Scientist: What part of the target does the binder cover?

Colleague: A patch of strands, their neighbouring loops and a short helix on an NlpC/P60 domain-containing protein from Pseudomonadales. The helical minibinder lies across it, mainly using its first two helices. All the structures and binding effects here come from computation rather than experiment.

Scientist: Here is the target: MAQAYNPDHAIAAARRFVGCKWRHRGRTRFGIDCIGLLVKAMQAGGILMRDRVDYGREPWNDGLQKELFAHFGEPVTHPPKAGDVALIHLPDNPAPSHIGLIGELDGRLTLIHSASELNVCEHGLTDDWLSCIVARYRP

And the starting binder: MTLKERLILHALEARIRNFRRRAALAPPGDPDIQMFLDSVVEAASNVYAPRKIARLLGVSERTVRRRMRKQGIEPKFQ

Here is the predicted structure of the unmutated complex.
Amino acid sequence: MAQAYNPDHAIAAARRFVGCKWRHRGRTRFGIDCIGLLVKAMQAGGILMRDRVDYGREPWNDGLQKELFAHFGEPVTHPPKAGDVALIHLPDNPAPSHIGLIGELDGRLTLIHSASELNVCEHGLTDDWLSCIVARYRP
Amino acid sequence: MTLKERLILHALEARIRNFRRRAALAPPGDPDIQMFLDSVVEAASNVYAPRKIARLLGVSERTVRRRMRKQGIEPKFQ
Repeated sequence: MAQAYNPDHAIAAARRFVGCKWRHRGRTRFGIDCIGLLVKAMQAGGILMRDRVDYGREPWNDGLQKELFAHFGEPVTHPPKAGDVALIHLPDNPAPSHIGLIGELDGRLTLIHSASELNVCEHGLTDDWLSCIVARYRP
Repeated sequence: MTLKERLILHALEARIRNFRRRAALAPPGDPDIQMFLDSVVEAASNVYAPRKIARLLGVSERTVRRRMRKQGIEPKFQ
């Protein structure tokens, strides 16, 4: 029986970490990185992801798009929607090695993510943030 | 401002608002609120002096400096 993705459960799980600190390779409320947050959110949303913690400072390095494709298939081209997984290329990084989950609050899209300079946060999906999203996946 | 600076400031402002909202609703001494305070103080310390952090979060400057010391953070701004 195929697992159905529940974006509301994924978003709720990610939100439980908002306010936690970023930690390289972290997987708990005492520290969690962008991959860890995605893995926890996807598990709650009904998607089993292979969790790798053997990556360097750049998560999954040049394999990140391949891993996302392996789990989620082709990136979507539809407008952004709550529950989408975003592959992000942050300024000053050599590659798109960051990940976030798109949420929704009060009818507006948000980004939920853990970044070293920001820790775990949720904020509006502004044009500036949208400009950093290089691909989106709809599990 | 650069794109990076705009991204960081936008996210930090949202976190400050979220902290104030959650802290106002939480019971006294809530450990999740204390962890959130430490997290936002750490992030804000890269941008603001302790006095401004305190004003933005609605806590005392003494509290901000204590949470910074506990985390091993030296103020980057006076």

Round one changes the binder's Leu7 to Phe, in the first helix. What happens?

Colleague: The edit is predicted to strengthen binding, and this design becomes the current lead. Leu7 rests against the target's Pro91, Asp128 and Trp129, and the larger ring also reaches Cys132. Fuller coverage of that largely nonpolar patch may help, though contacts shift elsewhere too.

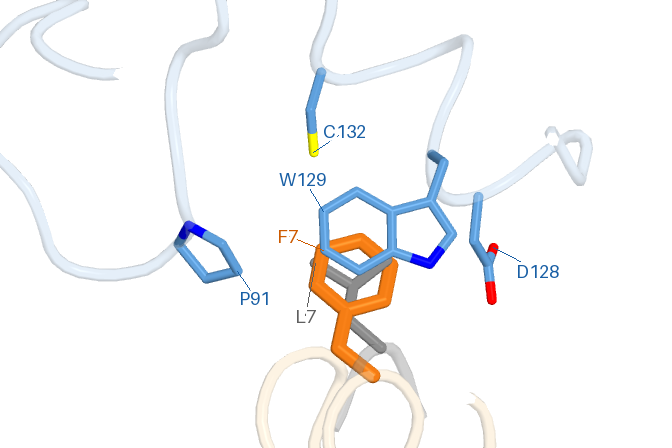
Leu7 to Phe, with the old side chain gray, the new one orange and the target's Pro91, Asp128, Trp129 and Cys132 blue. Only one of the repeated predictions is pictured each time, with dashes for its possible hydrogen bonds; a bond that most other predictions lack is treated as absent in the text.

Scientist: What about Phe7 to Val with Arg22 to Trp, both in that helix?

Colleague: That pair is predicted to weaken binding greatly, so we keep the current lead. Valine no longer reaches the target's Pro91 or Cys132. Tryptophan gives up Arg22's hydrogen bond to the backbone of target Val18 and finds no lasting partner. Either loss could matter.

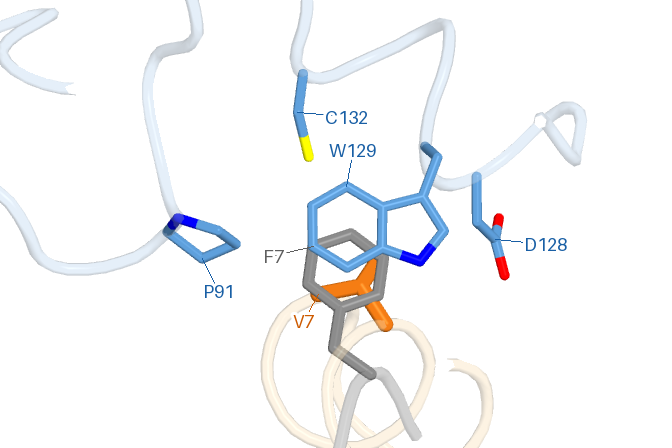
Phe7 to Val beside target Pro91, Asp128, Trp129 and Cys132.

Scientist: Round three combines Arg15 to Met with Ser39 to His, in the second helix.

Colleague: Binding is predicted to weaken, and both are dropped. Methionine still touches the target's Leu118 and Cys121, but cannot make arginine's hydrogen bond to the Leu118 backbone. Histidine trades serine's side-chain bond with target Asn119 for a backbone one and engages Gly19, Cys20 and Lys21. Those added contacts bring no net benefit.

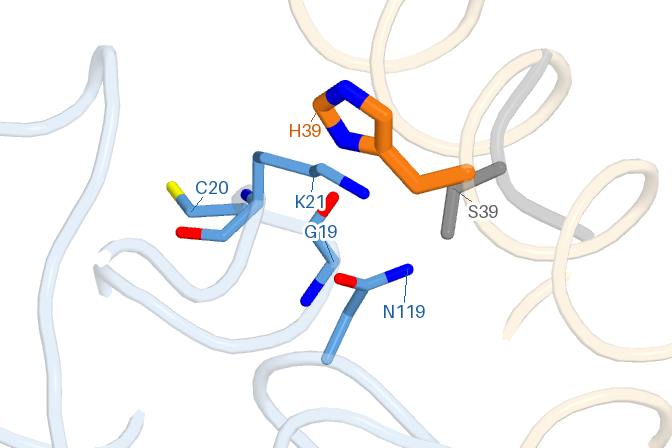
Ser39 to His among target Gly19, Cys20, Lys21 and Asn119.

Scientist: And Lys4 to Arg with Arg15 to Leu?

Colleague: Together they are predicted to strengthen binding, and they join Phe7 in the current lead. Arg4 keeps lysine's salt bridge to the target's Glu117, lies against Pro91, and hydrogen-bonds to the Pro91 backbone and Asn93. Its broad charged tip suits several partners at once. Leu15 retains only the contact with target Cys121. The gain could come from either edit.

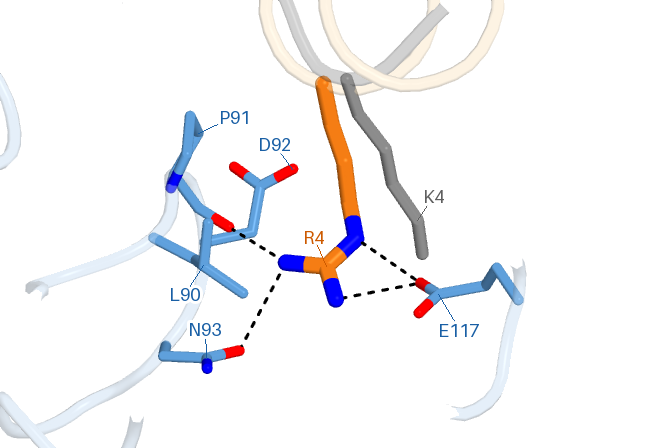
Lys4 to Arg near target Leu90, Pro91, Asp92, Asn93 and Glu117.

Scientist: Round five changes Phe36 to Leu and Ala43 to Thr, both in the second helix.

Colleague: These are predicted to weaken binding, so the current lead stands. Phe36 covers the target's Gly19, where the absence of a side chain lets a flat ring approach the backbone, while leucine only grazes it. Ala43 nestles against target Leu118, but threonine makes just glancing contact there. Both fits loosen, so neither takes the blame alone.

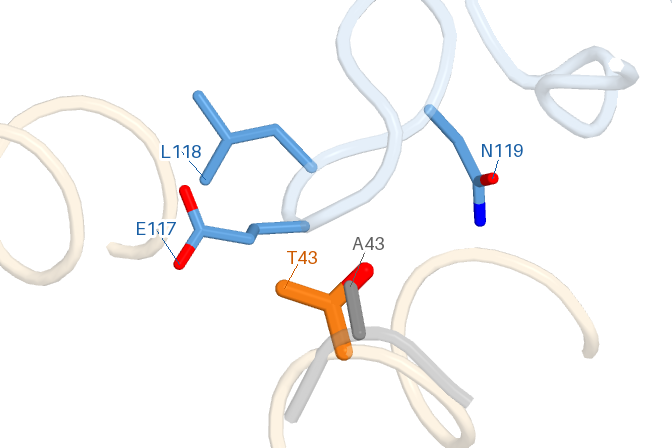
Ala43 to Thr beside target Glu117, Leu118 and Asn119.

Scientist: How do Leu15 to Phe and Asn18 to Thr fare?

Colleague: They are predicted to weaken binding and are not kept. Phenylalanine extends beyond the target's Cys121 to Gly19, Asn119 and Val120, while binder position 18 only brushes target Val18 either way. The contacts don't explain the decline.

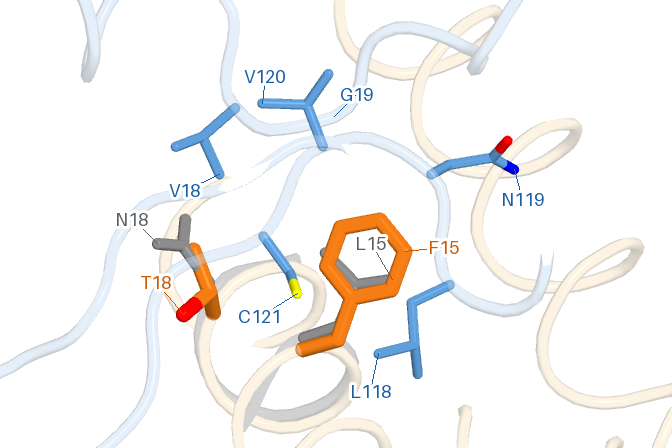
Leu15 to Phe and Asn18 to Thr near target Val18, Gly19 and Leu118 through Cys121.

Scientist: Round seven is His10 to Glu alone, in the first helix.

Colleague: This edit is predicted to weaken binding, so histidine stays. Its ring lies against the target's His123, Gly124 and Thr126 and hydrogen-bonds to Trp129. Glutamate merely skims Thr126 and Trp129. A flexible, negative side chain probably cannot replace the ring's combination of flat surface and hydrogen bonding.

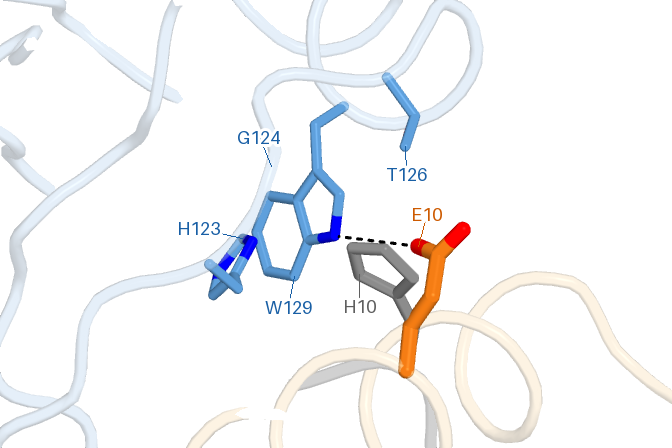
His10 to Glu facing target His123, Gly124, Thr126 and Trp129.

Scientist: What of Lys52 to Arg, in the third helix?

Colleague: It is predicted to leave binding essentially unchanged, and we keep lysine. Neither side chain has a stable contact with the target, and the charge is preserved, so the interface has little reason to respond.

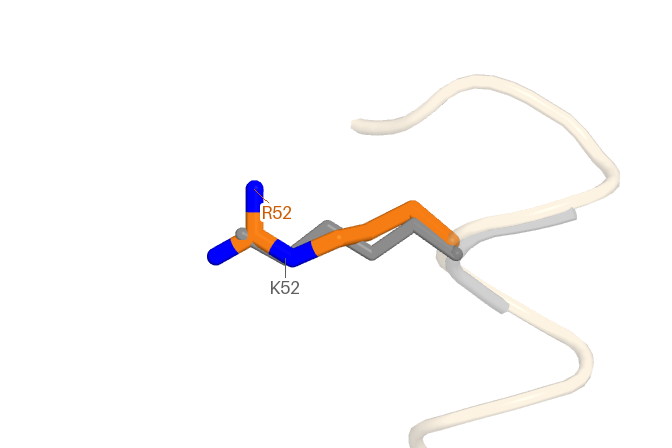
Lys52 to Arg, with no target residue close enough to draw.

Scientist: Round nine pairs Leu3 to Phe with Arg4 to Gln.

Colleague: The pair is predicted to weaken binding, leaving the current lead in place. Phe3 adds the target's Leu90 to leucine's contact with Pro91. Neutral, shorter Gln4 loses all of arginine's contacts, including the salt bridge to target Glu117. That looks costly, but the ring could also be responsible.

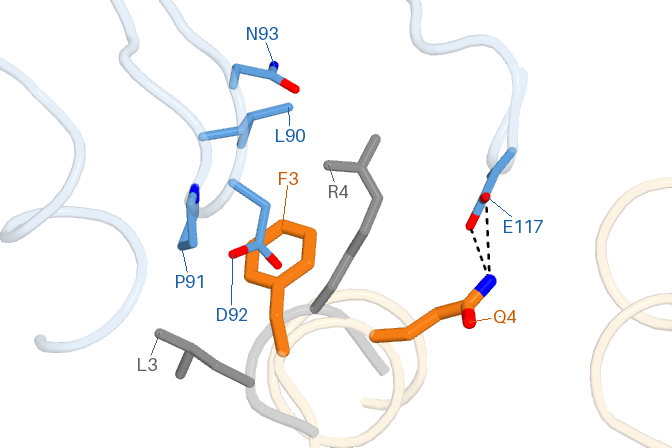
Arg4 to Gln and Leu3 to Phe near target Leu90, Pro91, Asp92, Asn93 and Glu117.

Scientist: Suppose we combine Arg6 to Gln, in the first helix, with Phe36 to Leu.

Colleague: Binding is predicted to weaken sharply, and neither is adopted. Glutamine cannot form Arg6's salt bridge with the target's Asp128, and Leu36 again hardly reaches Gly19. The binder's His10 and Ala14 also lose touch with target His123, suggesting a wider disturbance along the first helix.

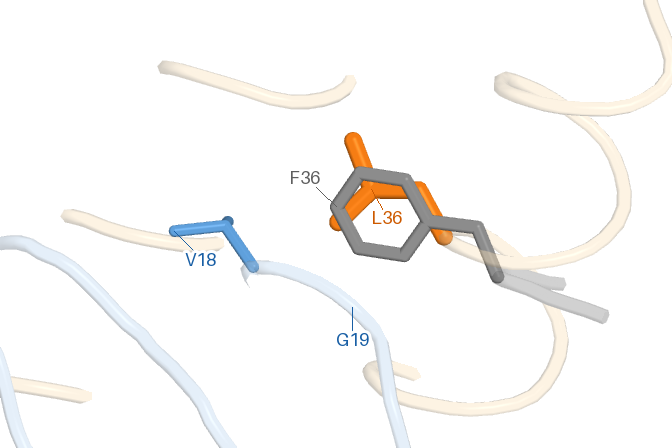
Phe36 to Leu beside target Val18 and Gly19.

Scientist: Round eleven takes Leu3 to Ile and Arg4 to Ala.

Colleague: This combination is predicted to weaken binding and is set aside. Isoleucine preserves the contact with the target's Pro91. Alanine only grazes Pro91 and Asp92, with nothing to replace arginine's hydrogen bonds or salt bridge. That is the visible loss, although the edits aren't separated.

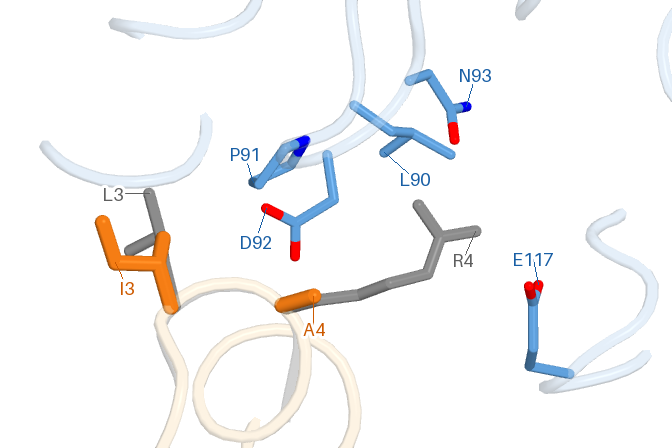
Arg4 to Ala and Leu3 to Ile near target Leu90, Pro91, Asp92, Asn93 and Glu117.

Scientist: And Arg4 to Gln with Phe7 to Gly?

Colleague: Binding is predicted to stay about the same, so the current lead holds. Gln4 keeps only a contact with the target's Pro91, and Gly7 trades the ring's contacts for a backbone hydrogen bond to Trp129. The binder's Leu3 and Arg6 settle against target Asp128, which may compensate, but the contacts don't fully explain this. Evidently neither Arg4 nor a bulky residue 7 is indispensable in the predictions.

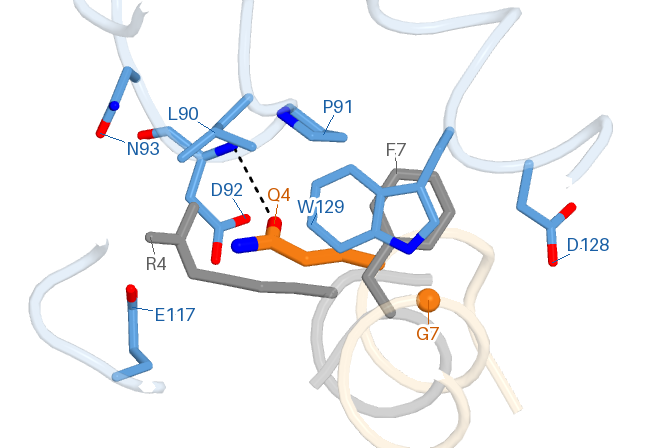
Arg4 to Gln and Phe7 to Gly near target Leu90 through Asn93, Glu117, Asp128 and Trp129.

Scientist: Round thirteen changes Leu12 to Glu and Asn18 to Ala, both in the first helix.

Colleague: They are predicted to weaken binding severely and are discarded. Beforehand, Leu12 only brushes the target's Leu118, and Asn18 its Val18. The variant cannot be placed reliably on the target, so its contacts are unknown. A negative charge near Leu118 and acidic Glu117 might be unfavorable, or the binder's own fold might suffer, but both ideas are conjecture.

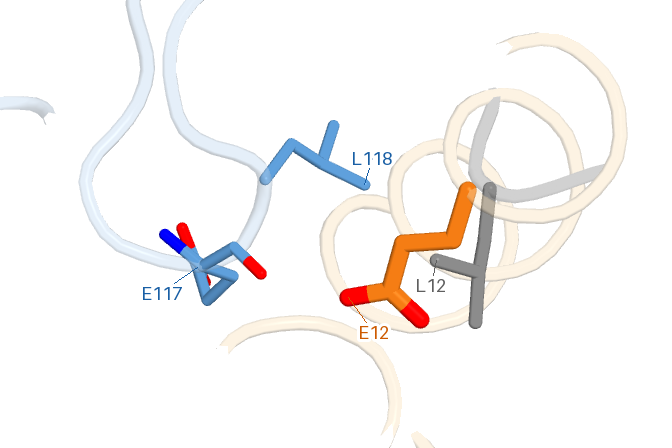
Leu12 to Glu, with the variant laid onto the earlier design's pose, beside target Glu117 and Leu118.

Scientist: What about Phe7 to Leu with Glu42 to Asp, in the second helix?

Colleague: These are predicted to strengthen binding, and both enter the current lead. Leucine now reaches the same target residues as the ring, Cys132 included. The shorter Asp42 keeps the hydrogen bond to target Asn119 and adds contact with the oppositely charged Lys21, while binder Asn46 gains a bond to the Glu117 backbone. The second helix may sit better, though neither edit is isolated.

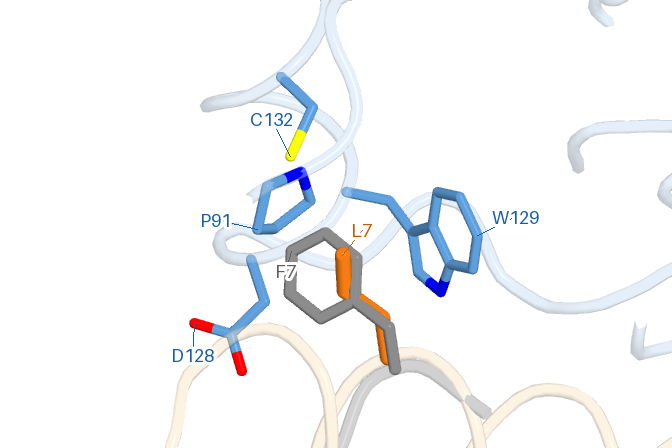
Phe7 to Leu beside target Pro91, Asp128, Trp129 and Cys132.

Scientist: Round fifteen has Leu3 to His and Ala14 to Leu, in the first helix.

Colleague: The pair is predicted to weaken binding, so neither goes forward. His3 keeps the target's Pro91 but loses Asp128, and Leu14 touches His123 as alanine does. Binder Arg6 loses its salt bridge, and His10 slips off target His123 and Gly124. Extra bulk at position 14 may be nudging the helix away.

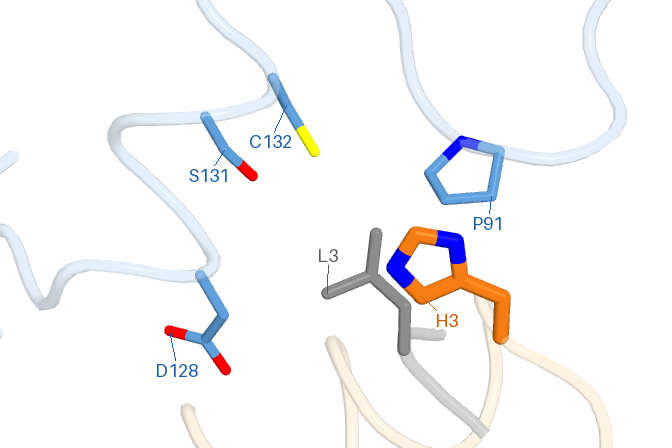
Leu3 to His near target Pro91, Asp128, Ser131 and Cys132.

Scientist: And Leu3 to Asn with Leu15 to Met?

Colleague: They are predicted to make little difference to binding, and the current lead remains. Asn3 likewise keeps the target's Pro91 and loses Asp128, while Met15 adds Leu118 to the Cys121 contact. Both positions may be tolerant, or their effects may cancel.

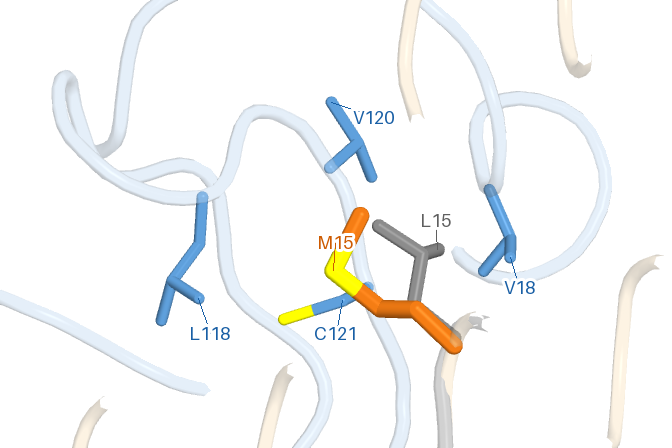
Leu15 to Met near target Val18, Leu118, Val120 and Cys121.

Scientist: Which design comes out best overall?

Colleague: The one from round fourteen, predicted to bind far more strongly than the start, with a confidently modelled interface. It carries Lys4 to Arg, Arg15 to Leu and Glu42 to Asp, with position 7 back at leucine.

Its sequence is: MTLRERLILHALEALIRNFRRRAALAPPGDPDIQMFLDSVVDAASNVYAPRKIARLLGVSERTVRRRMRKQGIEPKFQ

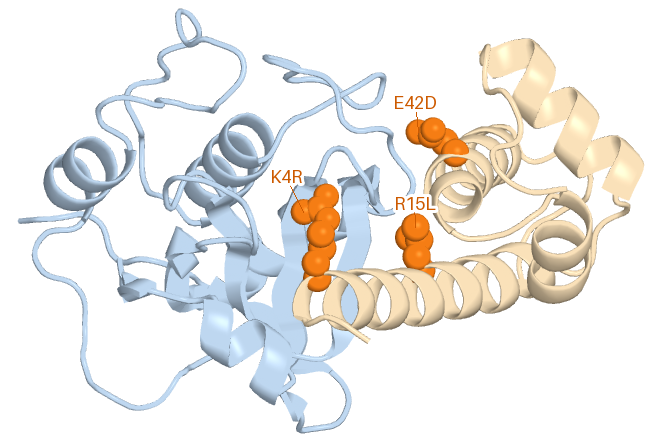
The whole final complex, with the target pale blue, the binder pale orange and side chains that differ from the start as orange spheres.

Scientist: So what does this target want from a binder?

Colleague: On the binder's first helix, the predictions favor His10 against the target's His123, Gly124 and Thr126, the best isolated evidence here. Paired edits, which are less certain, support positive charges at binder positions 4 and 6 for target Glu117 and Asp128. They also favor leucine at 7 near target Trp129, leucine at 15 against Cys121, small Ala14 beside His123, and Arg22 bonding to the Val18 backbone.

On the second helix, they favor the Phe36 ring over target Gly19, short polar Ser39 and Asp42 bonding to Asn119, and small Ala43 against Leu118.

They argue against glutamate at binder position 10 and, more tentatively, at 12. They also caution against removing Arg6 or Arg22, shrinking Phe36, or adding bulk at 14, 39 or 43. A side chain that touches more of this target is not necessarily predicted to bind it better.